# Side-chain swaps in a nanobody designed against the heme-degrading monooxygenase HmoA

Target, HmoA from Actinomycetes: MTVFVTVAAKVKPGSGPGFEEAFAKVSATVKGTPGHVSDRLLRDGSDADRFVLLGTWESEEKFRAWEDAPVHREMTVPFREFWAGPVERTIYHLAVDGADAPGAGR

Starting nanobody: QVQLVESGGGLVRTGGSLRLSCAASGSTSGSRRTKWYRQAPGLQREWIATISYAGPPEYASSVEGRFTGSRENEETVYLYLNNLEPEDTAVYYCEVWLHWQDETYWGQGTQVTVSS

Predicted structure:
């Protein structure tokens, strides 16, 4: 089942542009990983130093296989210099897709 | 920051069983890889098991078939010690690695003593 994975963190003050470049590098290396669908980097509208990495995966099993693999450590090296606090990762399972809701364009 | 508590150690006879637990709290950094180690008096700390999400648990040859690891949830991992021998006497430690921060934490350990 498709899952949405968020990784939320604050980055060092003023380092947002550099972090965005780091995300681009990591995103490029993650493409092609079994089960990876897409990812996006979101900047908090109220805090320029806070970001959410939003990933979409075919299943929790596929995401955890990548996250647990030694290659994950290597792929995510570009992020490490930027963290300015705790890194919070959450796995969400799709409960309702608004496009599939009763009455939505049917 | 992560705080780790191992528990479940104790004194048992040869052939006995124990269940160790490794409970991690304080951090919401997500997926955690847990390894078990043990350290007998005067010896170096020895890896004995790895509990991950991505595959079956892995074991050192010295304990394979006797020890079984399992995960209850994001915070808690167990190690079942069966058919214990005096050579299994040691302090048992869990190690937790936080994937996204690349940080490693150790607990204080729990004593296992196996009597003849």
């Amino acid at each position: 089942m498709t899952v949405f994975v968020t990784v939320a963190a604050k980055v060092k003050p003023g380092s947002g542009p550099g972090f965005e470049e780091a995300f681009a590098k990591v995103s490029a290396t993650v493409k092609g990983t079994p089960g990876h669908v897409s990812d996006r980097l979101l900047r908090d509208g109220s805090d320029a130093d806070r970001f959410v990495l939003l990933g979409t995966w075919e299943s929790e099993e596929k995401f955890r296989a990548w996250e647990d693999a030694p290659v994950h450590r290597e792929m995510t090296v570009p992020f490490r210099e930027f963290w300015a606090g705790p890194v919070e990762r959450t796995i969400y399972h799709l409960a309702v897709d608004g496009a599939d809701a009763p009455g939505a364009g049917r | 920051q992560v705080q780790l508590v191992e528990s479940g150690g104790g004194l048992v006879r040869t052939g006995g069983s124990l269940r160790l637990s490794c409970a991690a709290s304080g951090s919401t950094s997500g997926s955690r890889r847990t390894k078990w180690y043990r350290q007998a008096p005067g010896l170096q700390r020895e890896w004995i098991a790895t509990i991950s999400y991505a595959g079956p648990p892995e074991y050192a040859s010295s304990v394979e078939g006797r020890f079984t690891g399992s995960r209850e949830n994001e915070e808690t991992v167990y190690l079942y010690l069966n058919n214990l021998e005096p050579e299994d006497t040691a302090v048992y430690y869990c190690e937790v690695w936080l994937h996204w921060q690349d940080e490693t934490y150790w607990g204080q350990g729990t004593q296992v003593t196996v009597s003849s």

The site combined a helical stretch of the target, from Phe63 to Arg80, with strand and loop residues including Val7, Trp83, Val87 and Arg89. It offered hydrophobic side chains, the acidic pair Glu67 and Asp68, and several arginines.

All structures and binding changes were computed predictions, not measurements. Numbering is sequential along each chain and follows no antibody scheme. Every swap lay in one of the binder's three recognition loops, CDR1 to CDR3, and each step was compared with the working design, the best up to that point.

## Glycine 30 to aspartate and tryptophan 100 to phenylalanine

When these swaps entered the starting design, predicted binding declined sharply. In CDR3, Trp100 had nestled among target Val7, Trp66, His72, Thr76, Phe79, Val87 and Arg89 and hydrogen-bonded to Glu67, whereas Gly30 in CDR1 had only grazed target Arg89. The variant could not be placed reliably. Phenylalanine's smaller ring and missing hydrogen-bond donor offered a plausible cause, although the aspartate may have contributed.

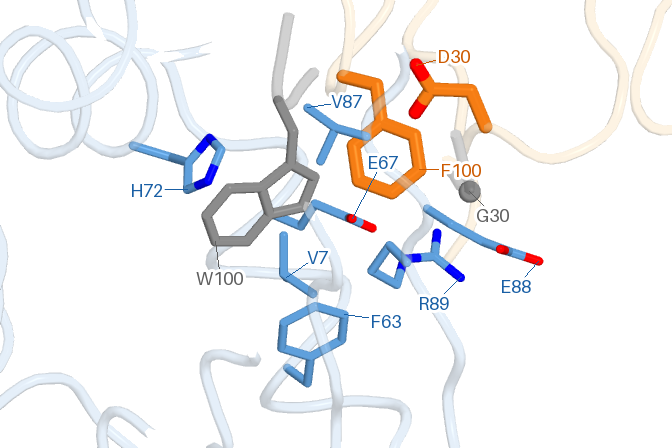
Tryptophan 100 to phenylalanine and glycine 30 to aspartate, with old side chains gray, new ones orange, and target residues including Val7, Glu67 and Arg89 blue. Dashes in these pictures mark polar contacts in a single prediction; some don't hold up in repeat predictions, and the text doesn't count them.

## Alanine 54 to serine and tryptophan 97 to tyrosine

This variant outperformed the starting design in predicted binding and became the working design. Ser54 in CDR2 kept alanine's contacts with target Asp68 and added a hydrogen bond to the Arg64 backbone. In CDR3, Tyr97 only brushed target Arg73, where tryptophan had packed, while Trp100 gained contact with target Phe63. The serine hydroxyl may have helped, but neither swap was tested alone.

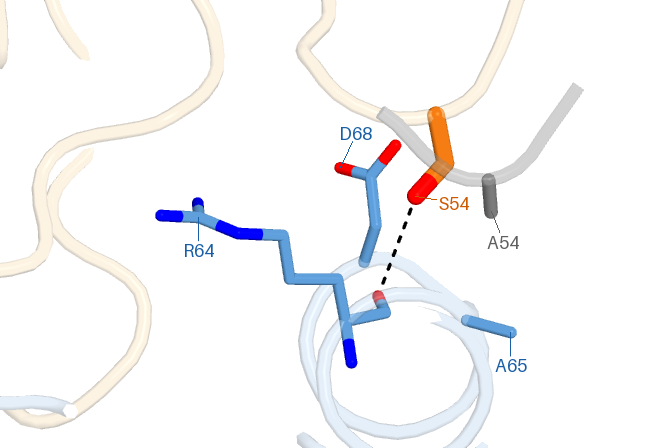
Alanine 54 to serine, with target Arg64, Ala65 and Asp68.

## Serine 29 to glycine, arginine 32 to serine and tryptophan 100 to tyrosine

After these swaps, the binder lost predicted affinity. The CDR1 changes looked benign: Gly29 formed a backbone hydrogen bond with target Arg89, and Ser32 removed a positive charge near target Arg64. Tyr100 preserved tryptophan's hydrogen bonds but no longer reached target Phe63, Trp66, Thr76 or Phe79, suggesting that the larger ring's packing mattered.

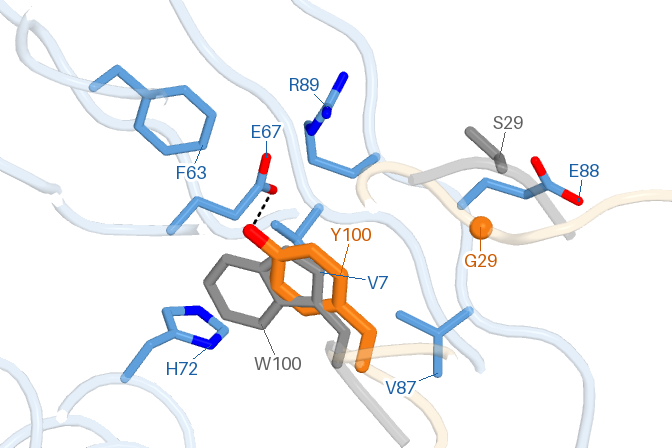
Tryptophan 100 to tyrosine and serine 29 to glycine, with target Phe63, Glu67 and Arg89.

## Tyrosine 97 to glutamine and tryptophan 100 to aspartate

With this CDR3 pair introduced, modelled binding fell steeply. Tyr97 had made little contact, so the likelier cause was replacing Trp100 with a small, charged residue in largely hydrophobic surroundings. No dependable binding geometry emerged to confirm this.

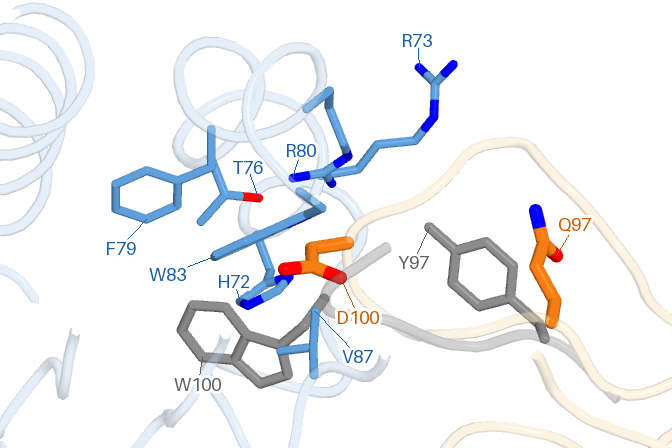
Tryptophan 100 to aspartate and tyrosine 97 to glutamine, overlaid on the earlier design's pose, with target Arg73, Phe79 and Trp83.

## Glycine 30 to arginine and glutamine 101 to valine

This variant's predicted binding roughly paralleled that of the working design, which was retained. Arg30 only skimmed target Arg89 and Thr90. In CDR3, Val101 still rested on target Val87 but lacked glutamine's hydrogen bond to the Gly85 backbone, and binder Trp100 lost its packing against target Phe63 and Val87. These losses carried no evident net cost.

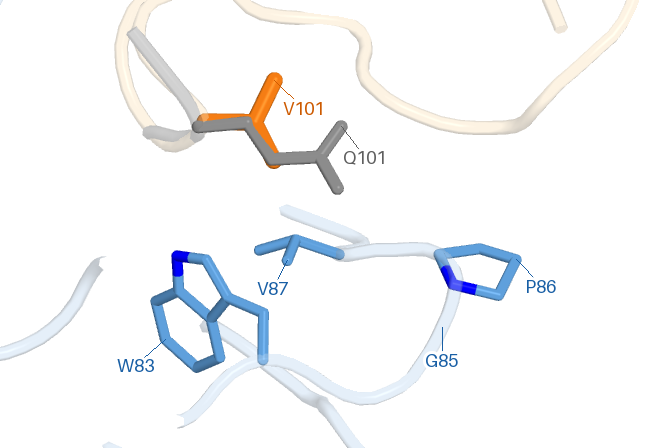
Glutamine 101 to valine, with target Gly85 and Val87.

## Tyrosine 53 to phenylalanine and aspartate 102 to glutamate

After these swaps, computed affinity dropped. Phe53 in CDR2 still lay against target Arg64 but, lacking a hydroxyl, lost the hydrogen bond to it. Glu102 in CDR3 kept the salt bridge to target Arg73 and traded packing against Arg80 for another salt bridge. Either the missing hydroxyl or the longer acid could have been responsible.

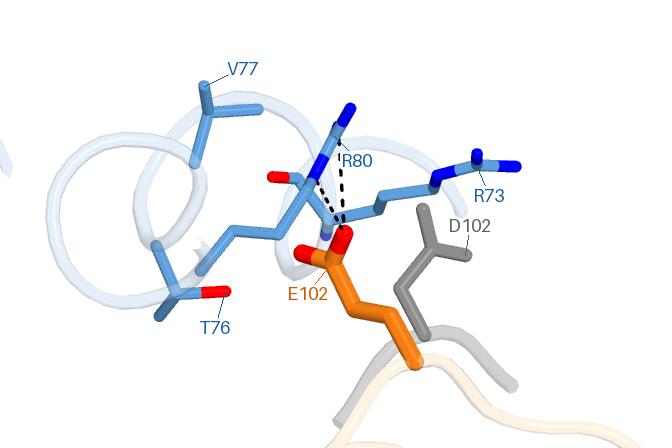
Aspartate 102 to glutamate, with target Arg73 and Arg80.

## Serine 31 to glycine and glutamine 101 to glutamate

When these swaps were introduced, predicted binding improved, and both were carried forward. In CDR1, Gly31 lightly touched target Glu67 and Arg89, where serine had lacked a stable contact in the working design. Glu101 stayed against target Val87 and hydrogen-bonded to its backbone instead of that of Gly85. These modest shifts did not clearly explain the gain.

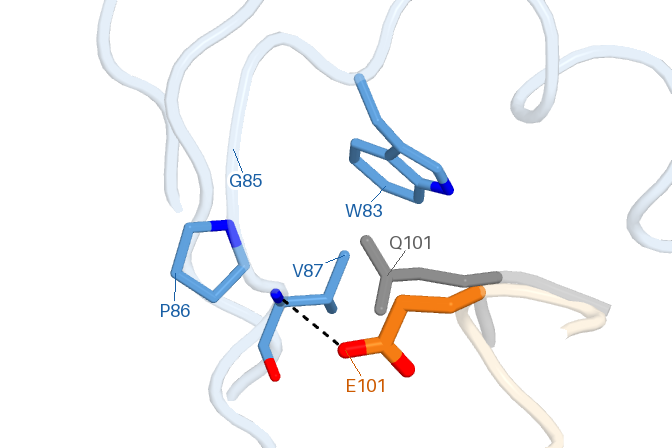
Glutamine 101 to glutamate, with target Gly85 and Val87.

## Threonine 28 to asparagine, glycine 30 to alanine and aspartate 102 to leucine

This variant underperformed the working design in modelled binding by a wide margin. Leu102 lay against target Arg73, Val77 and Arg80 but could not replace aspartate's salt bridges to the arginines, a likely cost. In CDR1, Asn28 hydrogen-bonded to the target backbone at Arg89 as well as Val87, and Ala30 made little contact. Binder Tyr53 and Ser54 also lost hydrogen bonds to target Asp68.

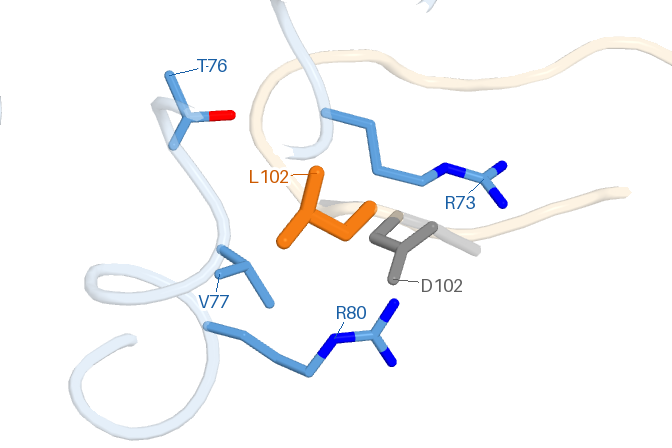
Aspartate 102 to leucine, with target Arg73, Val77 and Arg80.

## Threonine 28 to phenylalanine and serine 29 to isoleucine

After this CDR1 pair, expected affinity was lower. Thr28 had hydrogen-bonded to the backbone of target Val87 and leaned on Glu88, while binder Ser29 had grazed the same segment. Neither hydrophobic replacement found a lasting contact, and CDR2 lost hydrogen bonds to target Asp68, suggesting an effect beyond the altered loop.

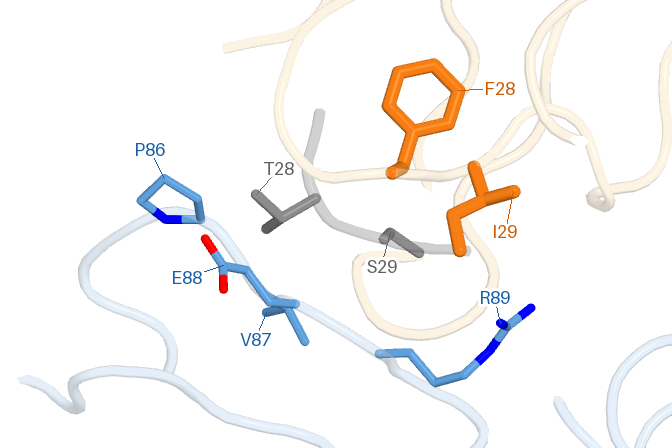
Threonine 28 to phenylalanine and serine 29 to isoleucine, with target Val87, Glu88 and Arg89.

## Threonine 28 to aspartate and glycine 31 to asparagine

When these swaps were made, predicted binding declined. Neither new residue engaged the target consistently, so threonine's hydrogen bond and packing went unreplaced. Repulsion between binder Asp28 and target Glu88 may have added to the cost.

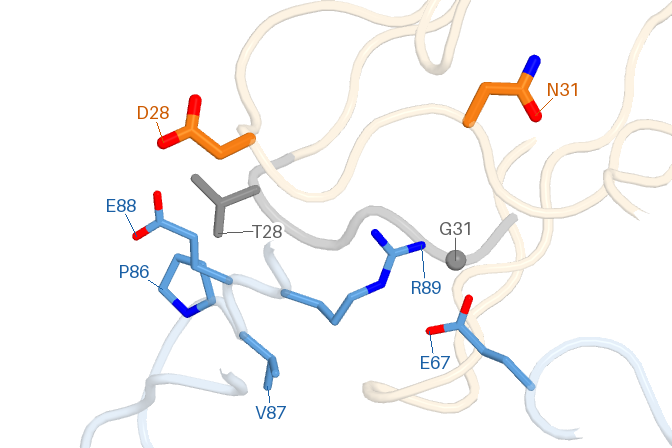
Threonine 28 to aspartate and glycine 31 to asparagine, with target Glu67, Val87 and Glu88.

## Serine 54 to phenylalanine, tryptophan 100 to arginine and glutamate 101 to lysine

This variant's computed binding fell far short of the working design's. Its position on the target was uncertain, leaving the new contacts unknown. The swaps removed serine's hydroxyl near target Asp68, replaced the broadly packed tryptophan with a cation, and reversed a charge beside target Val87. Any of these could have hurt, particularly at an arginine-rich site.

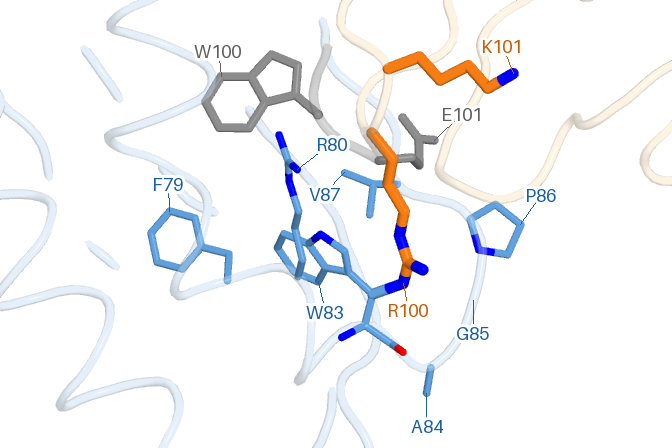
Tryptophan 100 to arginine and glutamate 101 to lysine, with target Phe79, Arg80 and Val87.

## Threonine 28 to isoleucine, tyrosine 53 to arginine and histidine 99 to lysine

After these swaps, the binder showed a large loss in predicted affinity. Ile28 gave up threonine's contacts, and Arg53 brought a probably repulsive charge near target Arg64 and Arg89. In CDR3, Lys99 lay against target Asp68 and His72 but, despite its positive charge, lost histidine's hydrogen bonds to Asp68 and the Glu67 backbone.

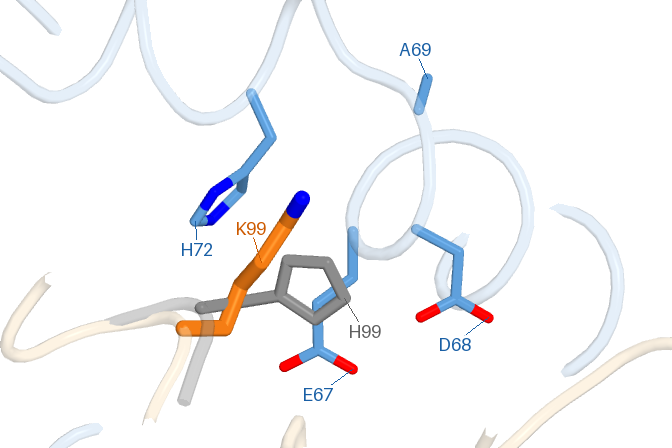
Histidine 99 to lysine, with target Glu67, Asp68 and His72.

## Tyrosine 53 to serine, proline 56 to lysine and histidine 99 to tyrosine

With these swaps introduced, modelled binding improved, and all three joined the working design. Ser53 hydrogen-bonded to target Arg64 and Asp68, although binder Ser54 lost its own bonds to that aspartate. Tyr99 lay across target Glu67 and Asp68 and kept a hydrogen bond to the latter. Lys56 in CDR2 had no consistent partner, so positions 53 and 99 seemed the likelier contributors.

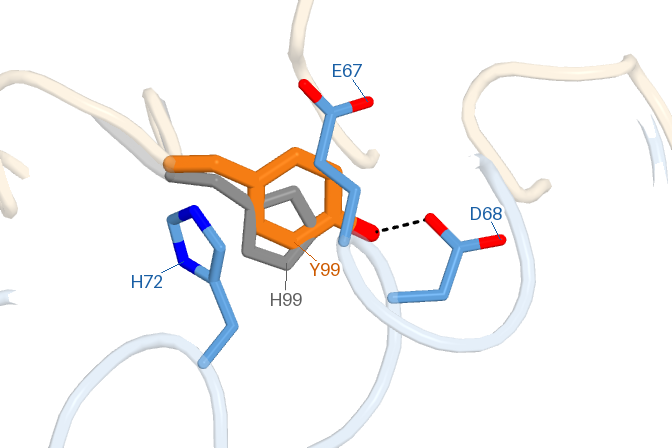
Histidine 99 to tyrosine, with target Glu67, Asp68 and His72.

## Glycine 31 to asparagine, tyrosine 97 to phenylalanine and tyrosine 99 to serine

This variant trailed the working design in predicted binding. Asn31 gained packing against target Glu67, and binder Phe97 remained peripheral. Ser99 lost tyrosine's packing on the target's acidic pair and its hydrogen bond to Asp68, suggesting that a hydroxyl needed the ring's reach here.

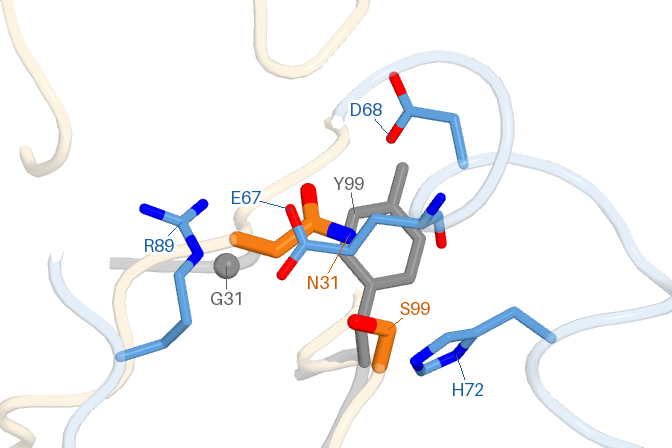
Tyrosine 99 to serine and glycine 31 to asparagine, with target Glu67, Asp68 and His72.

## Serine 53 to isoleucine and glutamate 101 to tryptophan

After these swaps, computed affinity fell sharply. Ile53 rested against target Arg64 without serine's hydrogen bonds. Trp101 spread over target Trp83, Gly85 and Val87 but lost the bond to the Val87 backbone. Added packing apparently could not replace these polar contacts, even though binder Ser54 regained a bond to target Asp68.

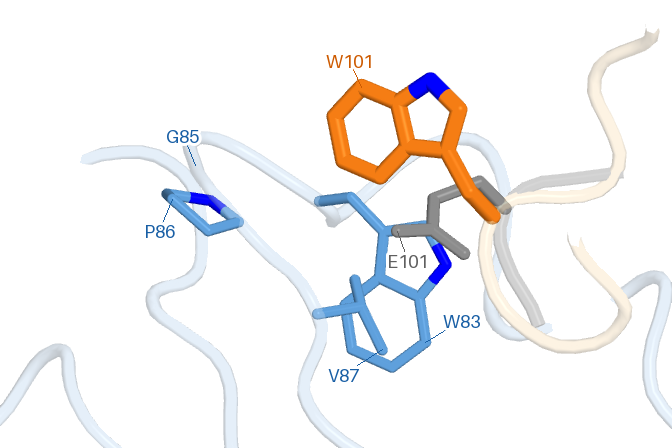
Glutamate 101 to tryptophan, with target Trp83, Gly85 and Val87.

## Serine 53 to glycine, serine 54 to histidine and tyrosine 97 to alanine

When these swaps were introduced, predicted binding weakened. Gly53 lost serine's hydrogen bonds, Ala97 fell out of contact, and Asp102 stopped packing against target Arg73. New bonds, including one from the binder's His54 backbone to target Asp68, apparently did not compensate.

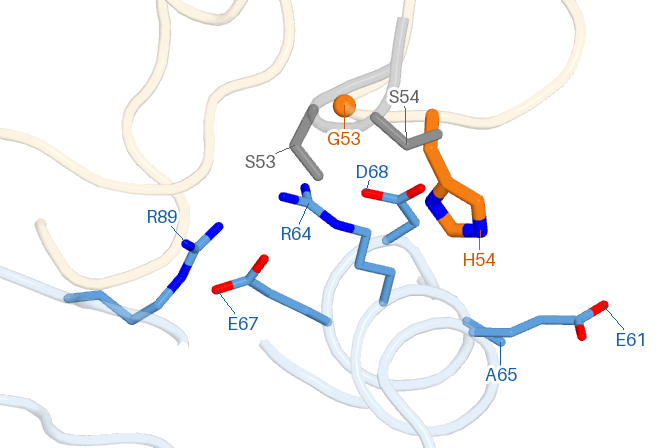
Serine 53 to glycine and serine 54 to histidine, with target Arg64 and Asp68.

## The combined swaps and what HmoA favored

The best design carried serine 31 to glycine, tyrosine 53 to serine, alanine 54 to serine, proline 56 to lysine, tryptophan 97 to tyrosine, histidine 99 to tyrosine and glutamine 101 to glutamate. Its predicted binding far exceeded that of the starting design, and its interface was modelled with moderate confidence.

Final nanobody: QVQLVESGGGLVRTGGSLRLSCAASGSTSGGRRTKWYRQAPGLQREWIATISSSGKPEYASSVEGRFTGSRENEETVYLYLNNLEPEDTAVYYCEVYLYWEDETYWGQGTQVTVSS

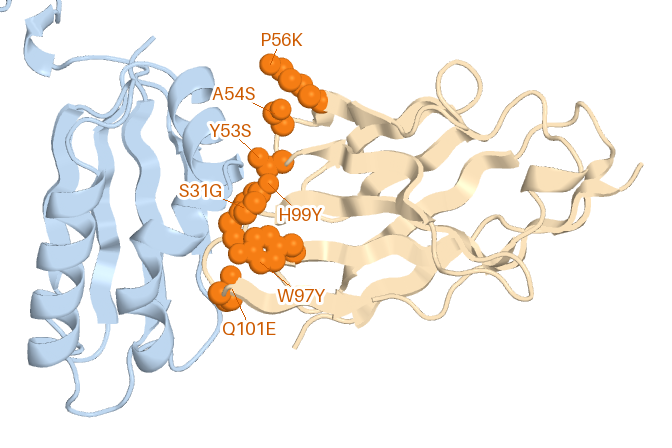
The final complex, with the target pale blue, the binder pale orange and side chains differing from the start as orange spheres.

Because swaps always came in groups, preferences at single positions remained inferences. The predictions favored an interface centered on the binder's CDR3: tryptophan at 100 to fill the hydrophobic patch, a hydrogen-bonding ring at 99 over target Glu67 and Asp68, glutamate at 101 beside target Val87, and aspartate at 102 to pair with target Arg73 and Arg80. In the other loops, they favored a hydroxyl at 53 and serine at 54 near target Arg64, and threonine at 28 near target Val87. They disfavored replacing Trp100, placing positive charges at 53 or 99 through 101, and trading the polar contacts at 28, 53 or 102 for hydrophobic bulk.